# Nanobody edits against an Actinomycetota ester cyclase

Target, an ester cyclase from Actinomycetota: MSEDNKRLVRRALEEMYGQGDVALADEVVHADFVDHEPGHPSGPTGAESVKQTVQRLRSSFGDLRFDVQDEIAEGDKVVQRVIMSGRHTGPLMGSEPTGREFAVRHVYIWRIAEGKIVEHWGIRDDLGHLHQLGLLGASG

Starting nanobody, numbered sequentially along the chain: EVQLVESGGGLVQAGGSLRLSCVASGISFLSSLSAWYRQPPGNERDWVATIDNDHTIYADSVKGRFTVSRDNAKNTLYLQMNSLEPEDTATYYCWDYDGDIWGQGTLVTVSS

All structures and outcomes below are computational predictions, and none is a laboratory measurement.

## Design 1: L33->T/Y97->A

With L33->T in CDR1 and Y97->A in CDR3, the nanobody is predicted to bind far worse than the starting design, the initial reference. There, binder L33 rests against target D126, L127 and L130, while binder Y97 lies on D126 and L130 and hydrogen-bonds to H129. The variant cannot be placed reliably, plausibly because shortening both side chains leaves this helical patch uncovered. The reference is unchanged.

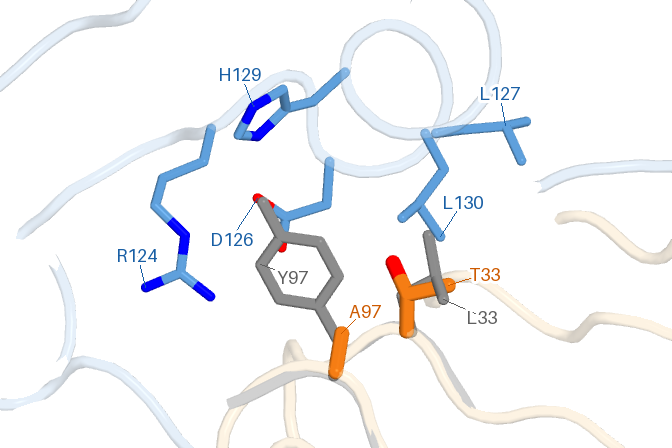
L33->T/Y97->A laid onto the reference pose near target D126, L127, H129 and L130, with old side chains gray, new ones orange and target residues blue. Dashes in these pictures mark polar contacts in a single prediction; the text counts only contacts that most of the models share.

## Design 2: S28->T/S32->D/Y97->F

The CDR1 edits S28->T/S32->D, joined by Y97->F, are predicted to bind worse. Binder F97 stays on target D126 and L130 but lacks the hydroxyl that bonded to H129. Binder T28 and D32 make no lasting contact, where the serines grazed target H40 and P38. CDR1 also loses its hold on target G39 and S42, although binder T50 gains target L127. The edits are dropped.

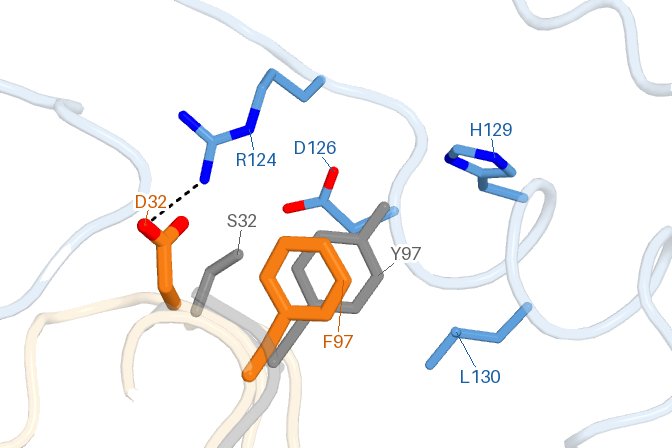
S32->D/Y97->F with target R124, D126, H129 and L130.

## Design 3: S28->T/Y97->F

S28->T/Y97->F is predicted to bind better and becomes the reference. Binder F97 again gives up the bond to target H129 and keeps D126 and L130, but now its backbone hydrogen-bonds to target R56. Binder T28 remains free, while binder I27 moves from target G39 to P41, joined by binder V2. The gain cannot be assigned to either edit. However, design 2 differs only by S32->D, so that aspartate is unfavorable in this background.

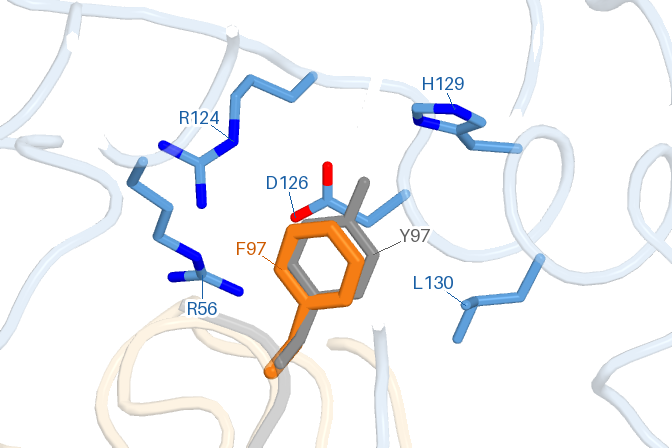
Y97->F with target R56, R124, D126, H129 and L130.

## Design 4: S32->D/G99->W

Predicted binding is worse when S32->D is paired with G99->W in CDR3. Binder G99 only brushed target P41 and R56. The tryptophan settles against P41, but binder V2 loses that proline and binder D98 loses its backbone bond to R56. Binder F29 picks up target G39. Binder D32 again finds no partner, and may be poorly tolerated while the acidic binder D98 already occupies target R124. Design 3 remains the reference.

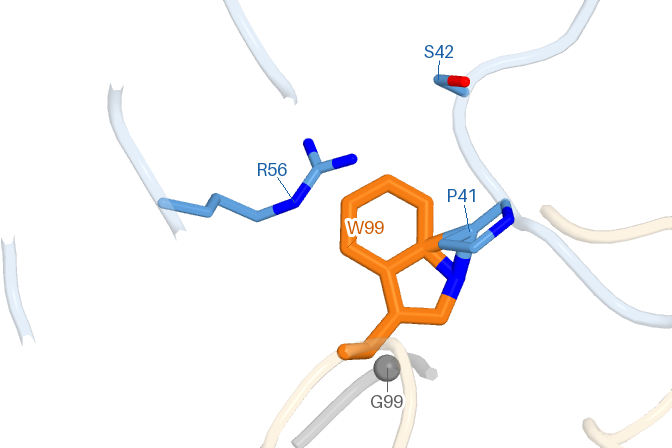
G99->W with target P41, S42 and R56.

## Design 5: S31->G/D98->V/G99->W

Combining S31->G in CDR1 with D98->V/G99->W in CDR3 gives a design predicted to bind better, and all three edits are carried forward. Binder D98 formed a salt bridge with target R124 but also sat near the negative target D126. Valine removes both the bridge and the likely repulsion, lying against target P38 and keeping the backbone bond to R56. Binder W99 spreads across target P38, H40 and R56. Binder G31 trades the serine's hydrogen bond to target E37 for a backbone bond to R124.

The pose shifts as well. Binder T28 reaches target G39 and binder F97 adds target L92 and H129, while binder V2 and I27 slip off target P41 and binder Y37 loses its bond to target L135. Broader nonpolar contact may explain the gain, but no single edit is isolated.

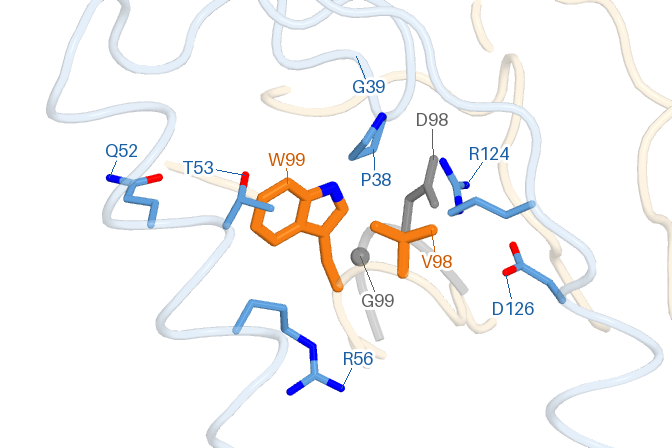
D98->V/G99->W with target P38, G39, R56, R124 and D126.

## Design 6: G31->S/D100->N

G31->S in CDR1 with D100->N in CDR3 is predicted to bind far worse and is not kept. In the reference, the backbone of binder G31 bonds to target R124, and binder D100 lies on target L92 and bonds to the M93 backbone. No dependable pose emerges for the variant. The new arrangement may need glycine's flexibility, aspartate's charge or both.

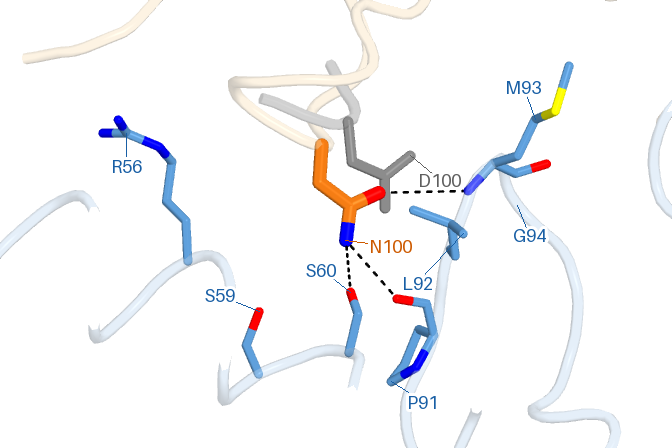
D100->N with target R56, P91, L92 and M93.

## Design 7: S32->P/F97->Y

The prediction for S32->P/F97->Y is far worse binding, so design 5 stands. Binder Y97 recovers the hydrogen bond to target H129 but loses target L92. Binder P32, like the serine before it, only skims the target. Binder T28 leaves target G39, binder G31 releases R124 and binder W99 leaves R56, despite a new salt bridge from binder D100 to R56. Proline may constrain CDR1 unfavorably, though the tyrosine could share the cost.

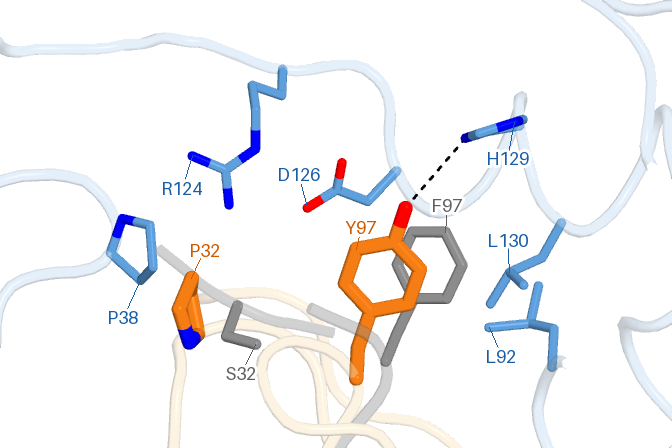
S32->P/F97->Y with target P38, L92, R124, D126, H129 and L130.

## Design 8: F97->Y/W99->S

Two CDR3 edits, F97->Y/W99->S, are predicted to bind worse and are set aside. Binder Y97 again bonds to target H129 and loses L92. Serine cannot cover target P38, H40 and R56 as tryptophan did, and binder V98 also comes off P38. CDR1 returns to earlier contacts with target G39 and S42, losing those made by binder T28 and G31. The restored hydrogen bond appears not to offset the lost surface.

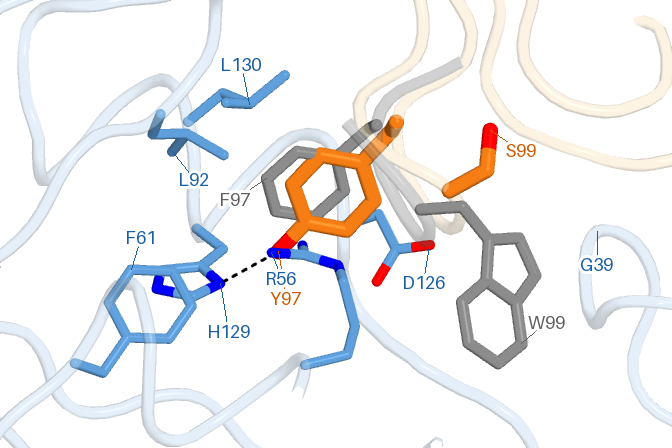
F97->Y/W99->S with target G39, R56, L92, D126, H129 and L130.

## Design 9: L33->F/F97->Y/D100->Y

Far worse binding is predicted for L33->F/F97->Y/D100->Y, which leaves the reference in place. The edits enlarge binder residues that together cover target L92, M93 and the helix from D126 to L130. Crowding is a reasonable guess, but the variant's placement is too uncertain to show which edit matters.

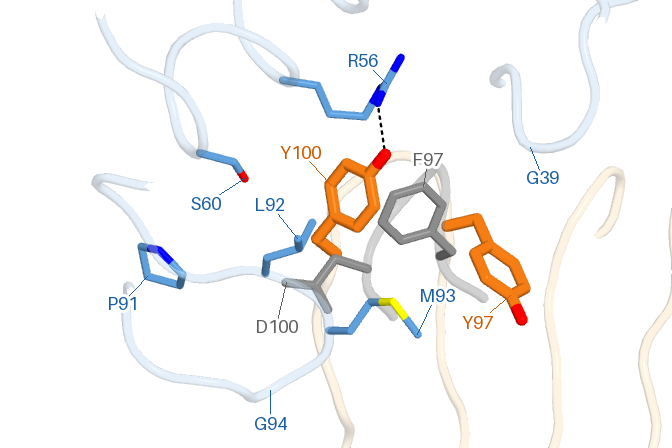
F97->Y/D100->Y with target R56, P91, L92 and M93.

## Design 10: G26->E/L33->M

With G26->E/L33->M, both in CDR1, the design is predicted to bind worse. Binder G26 made backbone hydrogen bonds to target H40 and S42, whereas glutamate simply leans on S42. Binder M33 reaches the same target D126, L127 and L130 as leucine, so the contacts reveal no defect there, although methionine is more flexible and differently shaped. Neither edit is retained.

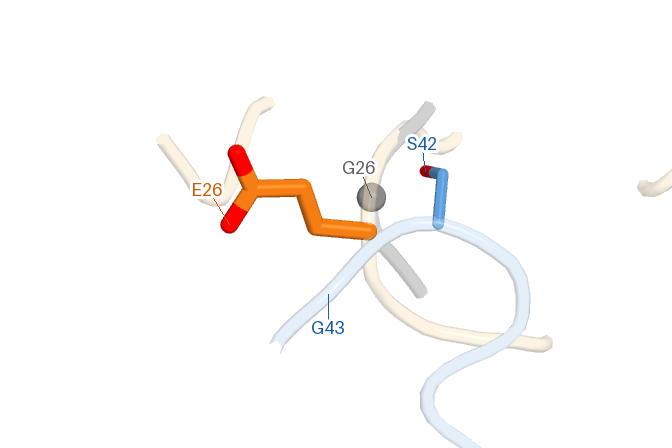
G26->E with target S42 and G43.

## Design 11: G26->E/T28->F

G26->E/T28->F is predicted to bind about as well as the reference, which stays. Binder E26 again loses the glycine's backbone bonds. Binder F28 gives up threonine's backbone bond to target G39 but lays its ring on G39 and P41, and binder W99 adds target Q52 and T53. Either these gains offset a cost of E26, or glutamate is harmless and methionine caused the decline in design 10.

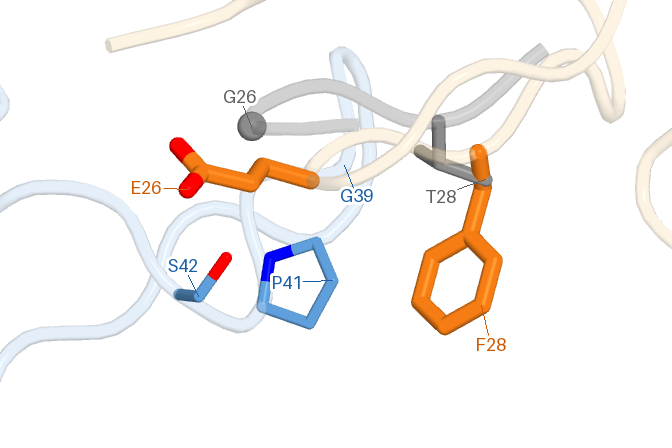
G26->E/T28->F with target G39, P41 and S42.

## Design 12: V98->G/D100->N

The CDR3 pair V98->G/D100->N is predicted to bind far worse and is discarded. Binder G98 keeps the backbone bond to target R56 but has no side chain to meet P38. Binder N100 preserves the contacts with target L92 and M93 and adds a bond to the P91 backbone. CDR1 rearranges, with binder T28 losing target G39 and binder G31 losing R124. D100->N also appears in design 6, which casts suspicion on it, although its own contacts do not explain the decline.

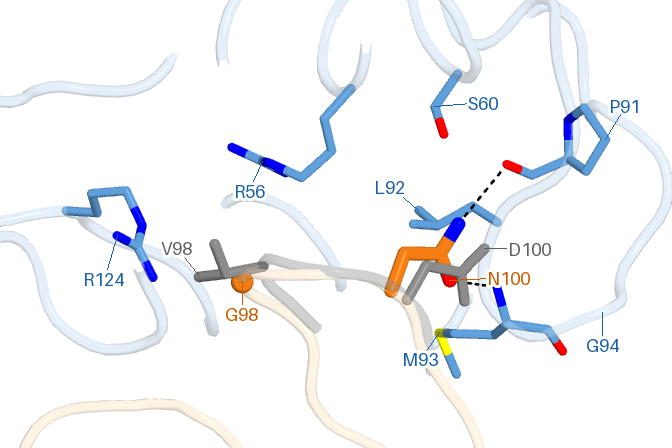
V98->G/D100->N with target R56, P91, L92, M93 and R124.

## Design 13: F97->M/V98->P

For F97->M/V98->P in CDR3, predicted binding is far worse. Binder M97 holds target D126 and L130 but misses L92 and H129, which the ring also reached. Binder P98 keeps the backbone bond to target R56 and sits on G39 and R124 in place of P38. Binder T28 and G31 again lose their partners, and binder I57 leaves target L136. Nonpolar character alone therefore seems insufficient for this pair of positions. Design 5 is still the reference.

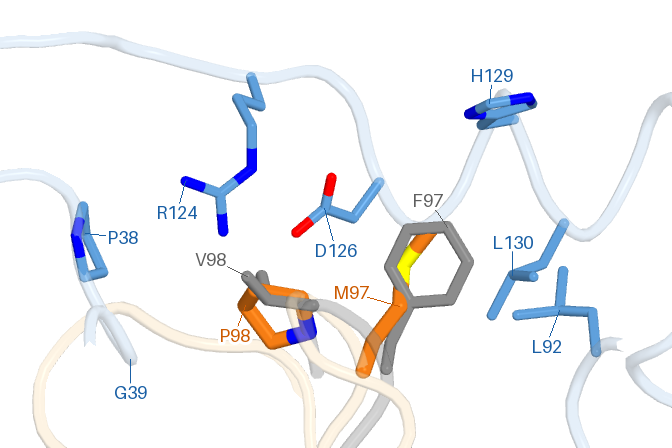
F97->M/V98->P with target P38, G39, L92, R124, D126, H129 and L130.

## Design 14: L33->Y/V98->A/W99->F

L33->Y/V98->A/W99->F is predicted to bind far worse and is not adopted. It puts a bulky, polar-tipped ring where binder L33 met target D126, L127 and L130, and shrinks both CDR3 side chains that covered target P38. Either change could disturb the fit, but no trustworthy pose is available to distinguish them.

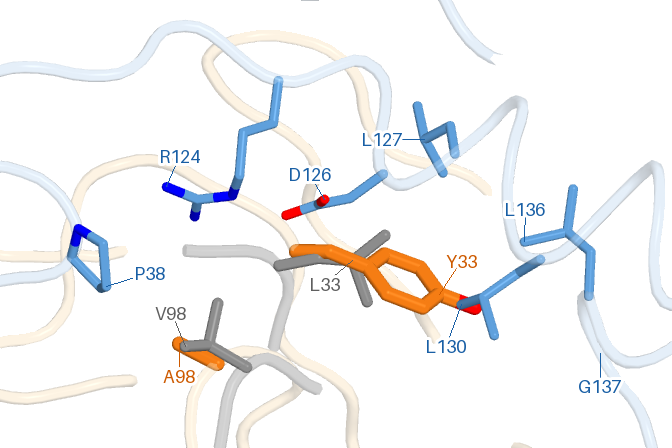
L33->Y/V98->A laid onto the reference pose near target P38, D126, L127 and L130.

## Design 15: I27->K/W95->Y/D100->V

I27->K in CDR1 and W95->Y/D100->V in CDR3 yield a design predicted to bind far worse, so the reference holds. Binder I27 was only lightly engaged with target G39, H40 and P41. Binder W95, by contrast, spanned target M93 and L130, and binder D100 bonded to the M93 backbone. A smaller ring and a side chain unable to hydrogen-bond may undermine this site, though the variant has no reliable pose to confirm it.

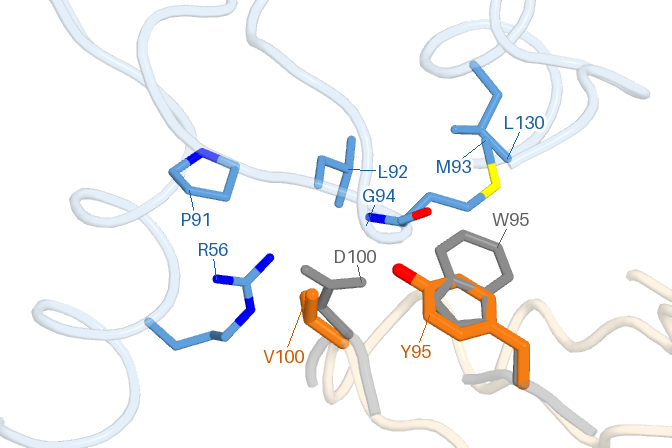
W95->Y/D100->V laid onto the reference pose near target L92, M93 and L130.

## Design 16: S32->D/H55->T

S32->D in CDR1 with H55->T in CDR2 is predicted to bind better and becomes the reference. Binder S32 only grazed target R124 and D126, whereas the aspartate forms a salt bridge with R124. Binder T55 stays against target L127, as histidine did, and binder D52 gains a hydrogen bond to the L127 backbone.

The same aspartate found no partner in designs 2 and 4, when binder D98 was present. Replacing D98 and shifting the pose may have made R124 available, although H55->T could also contribute to the gain.

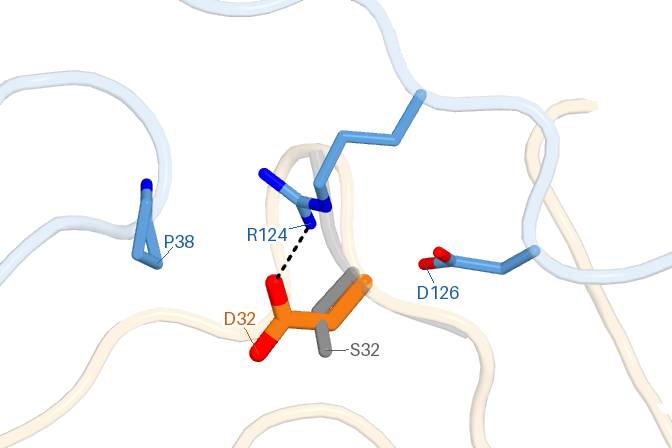
S32->D with target P38, R124 and D126.

## Design 17: L30->S/D52->K

Predicted binding is far worse with L30->S in CDR1 and D52->K in CDR2, and neither is kept. Binder L30 had no persistent target contact, but binder D52 rested on target L127 and bonded to its backbone. Lysine is longer, oppositely charged and unable to accept a hydrogen bond through its side chain. That makes it the likelier cause, though the variant cannot be positioned with confidence.

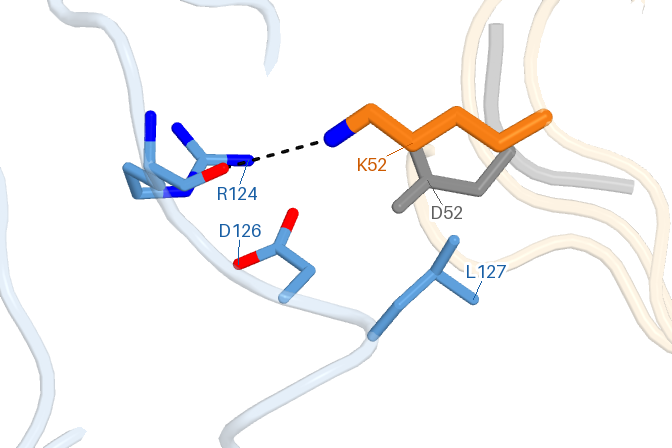
D52->K with target R124, D126 and L127.

## Design 18: L30->S/N53->D

L30->S with N53->D in CDR2 leaves predicted binding essentially unchanged, and the reference stays. Neither binder position engages the target consistently, before or after. Binder D52 loses its bond to the target L127 backbone at no evident cost. The tolerance of L30->S here points to D52->K as the problem in design 17, probably through size or charge more than that one bond.

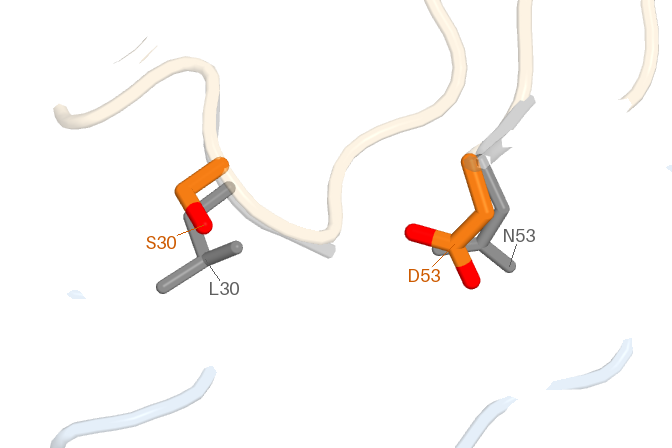
L30->S/N53->D, with no target residue close enough to be drawn.

## The resulting nanobody

Design 16 is the best overall. It carries S28->T/S31->G/S32->D/H55->T/Y97->F/D98->V/G99->W, has a confidently modelled interface and is predicted to bind far better than the starting design.

Sequence: EVQLVESGGGLVQAGGSLRLSCVASGITFLGDLSAWYRQPPGNERDWVATIDNDTTIYADSVKGRFTVSRDNAKNTLYLQMNSLEPEDTATYYCWDFVWDIWGQGTLVTVSS

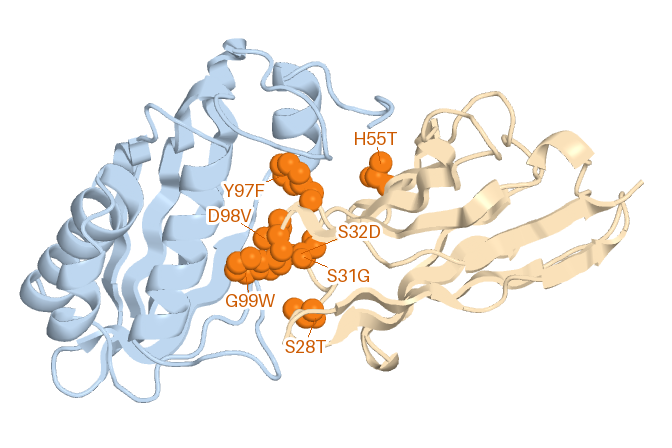
The whole final complex, with the target pale blue, the binder pale orange and side chains that differ from the start as orange spheres.

## What the predictions favor against this target

The predictions favor close nonpolar coverage of the target helix from D126 to L130 and the neighboring L92 and M93. On the binder, this means leucine at 33, tryptophan at 95 and phenylalanine at 97, supported by framework Y37 and W102 on target M93. Valine at 98 and tryptophan at 99 cover target P38 and bond through their backbones to R56.

The favored polar residues are binder D52 beside target L127, binder D100 at the target M93 backbone and binder D32 at target R124, the last only in a background without D98. Glycine at binder 31 and threonine at 28 supply backbone bonds to target R124 and G39. Binder positions 30 and 53 appear permissive.

Changes to avoid, mostly inferred from combined edits, are replacing binder L33 or D100, shrinking the side chains at 95 and 97 to 99, and introducing proline at 32 or 98 or lysine at 52. Across these predictions, an added hydrogen bond does not make up for lost contacts across CDR1 and CDR3.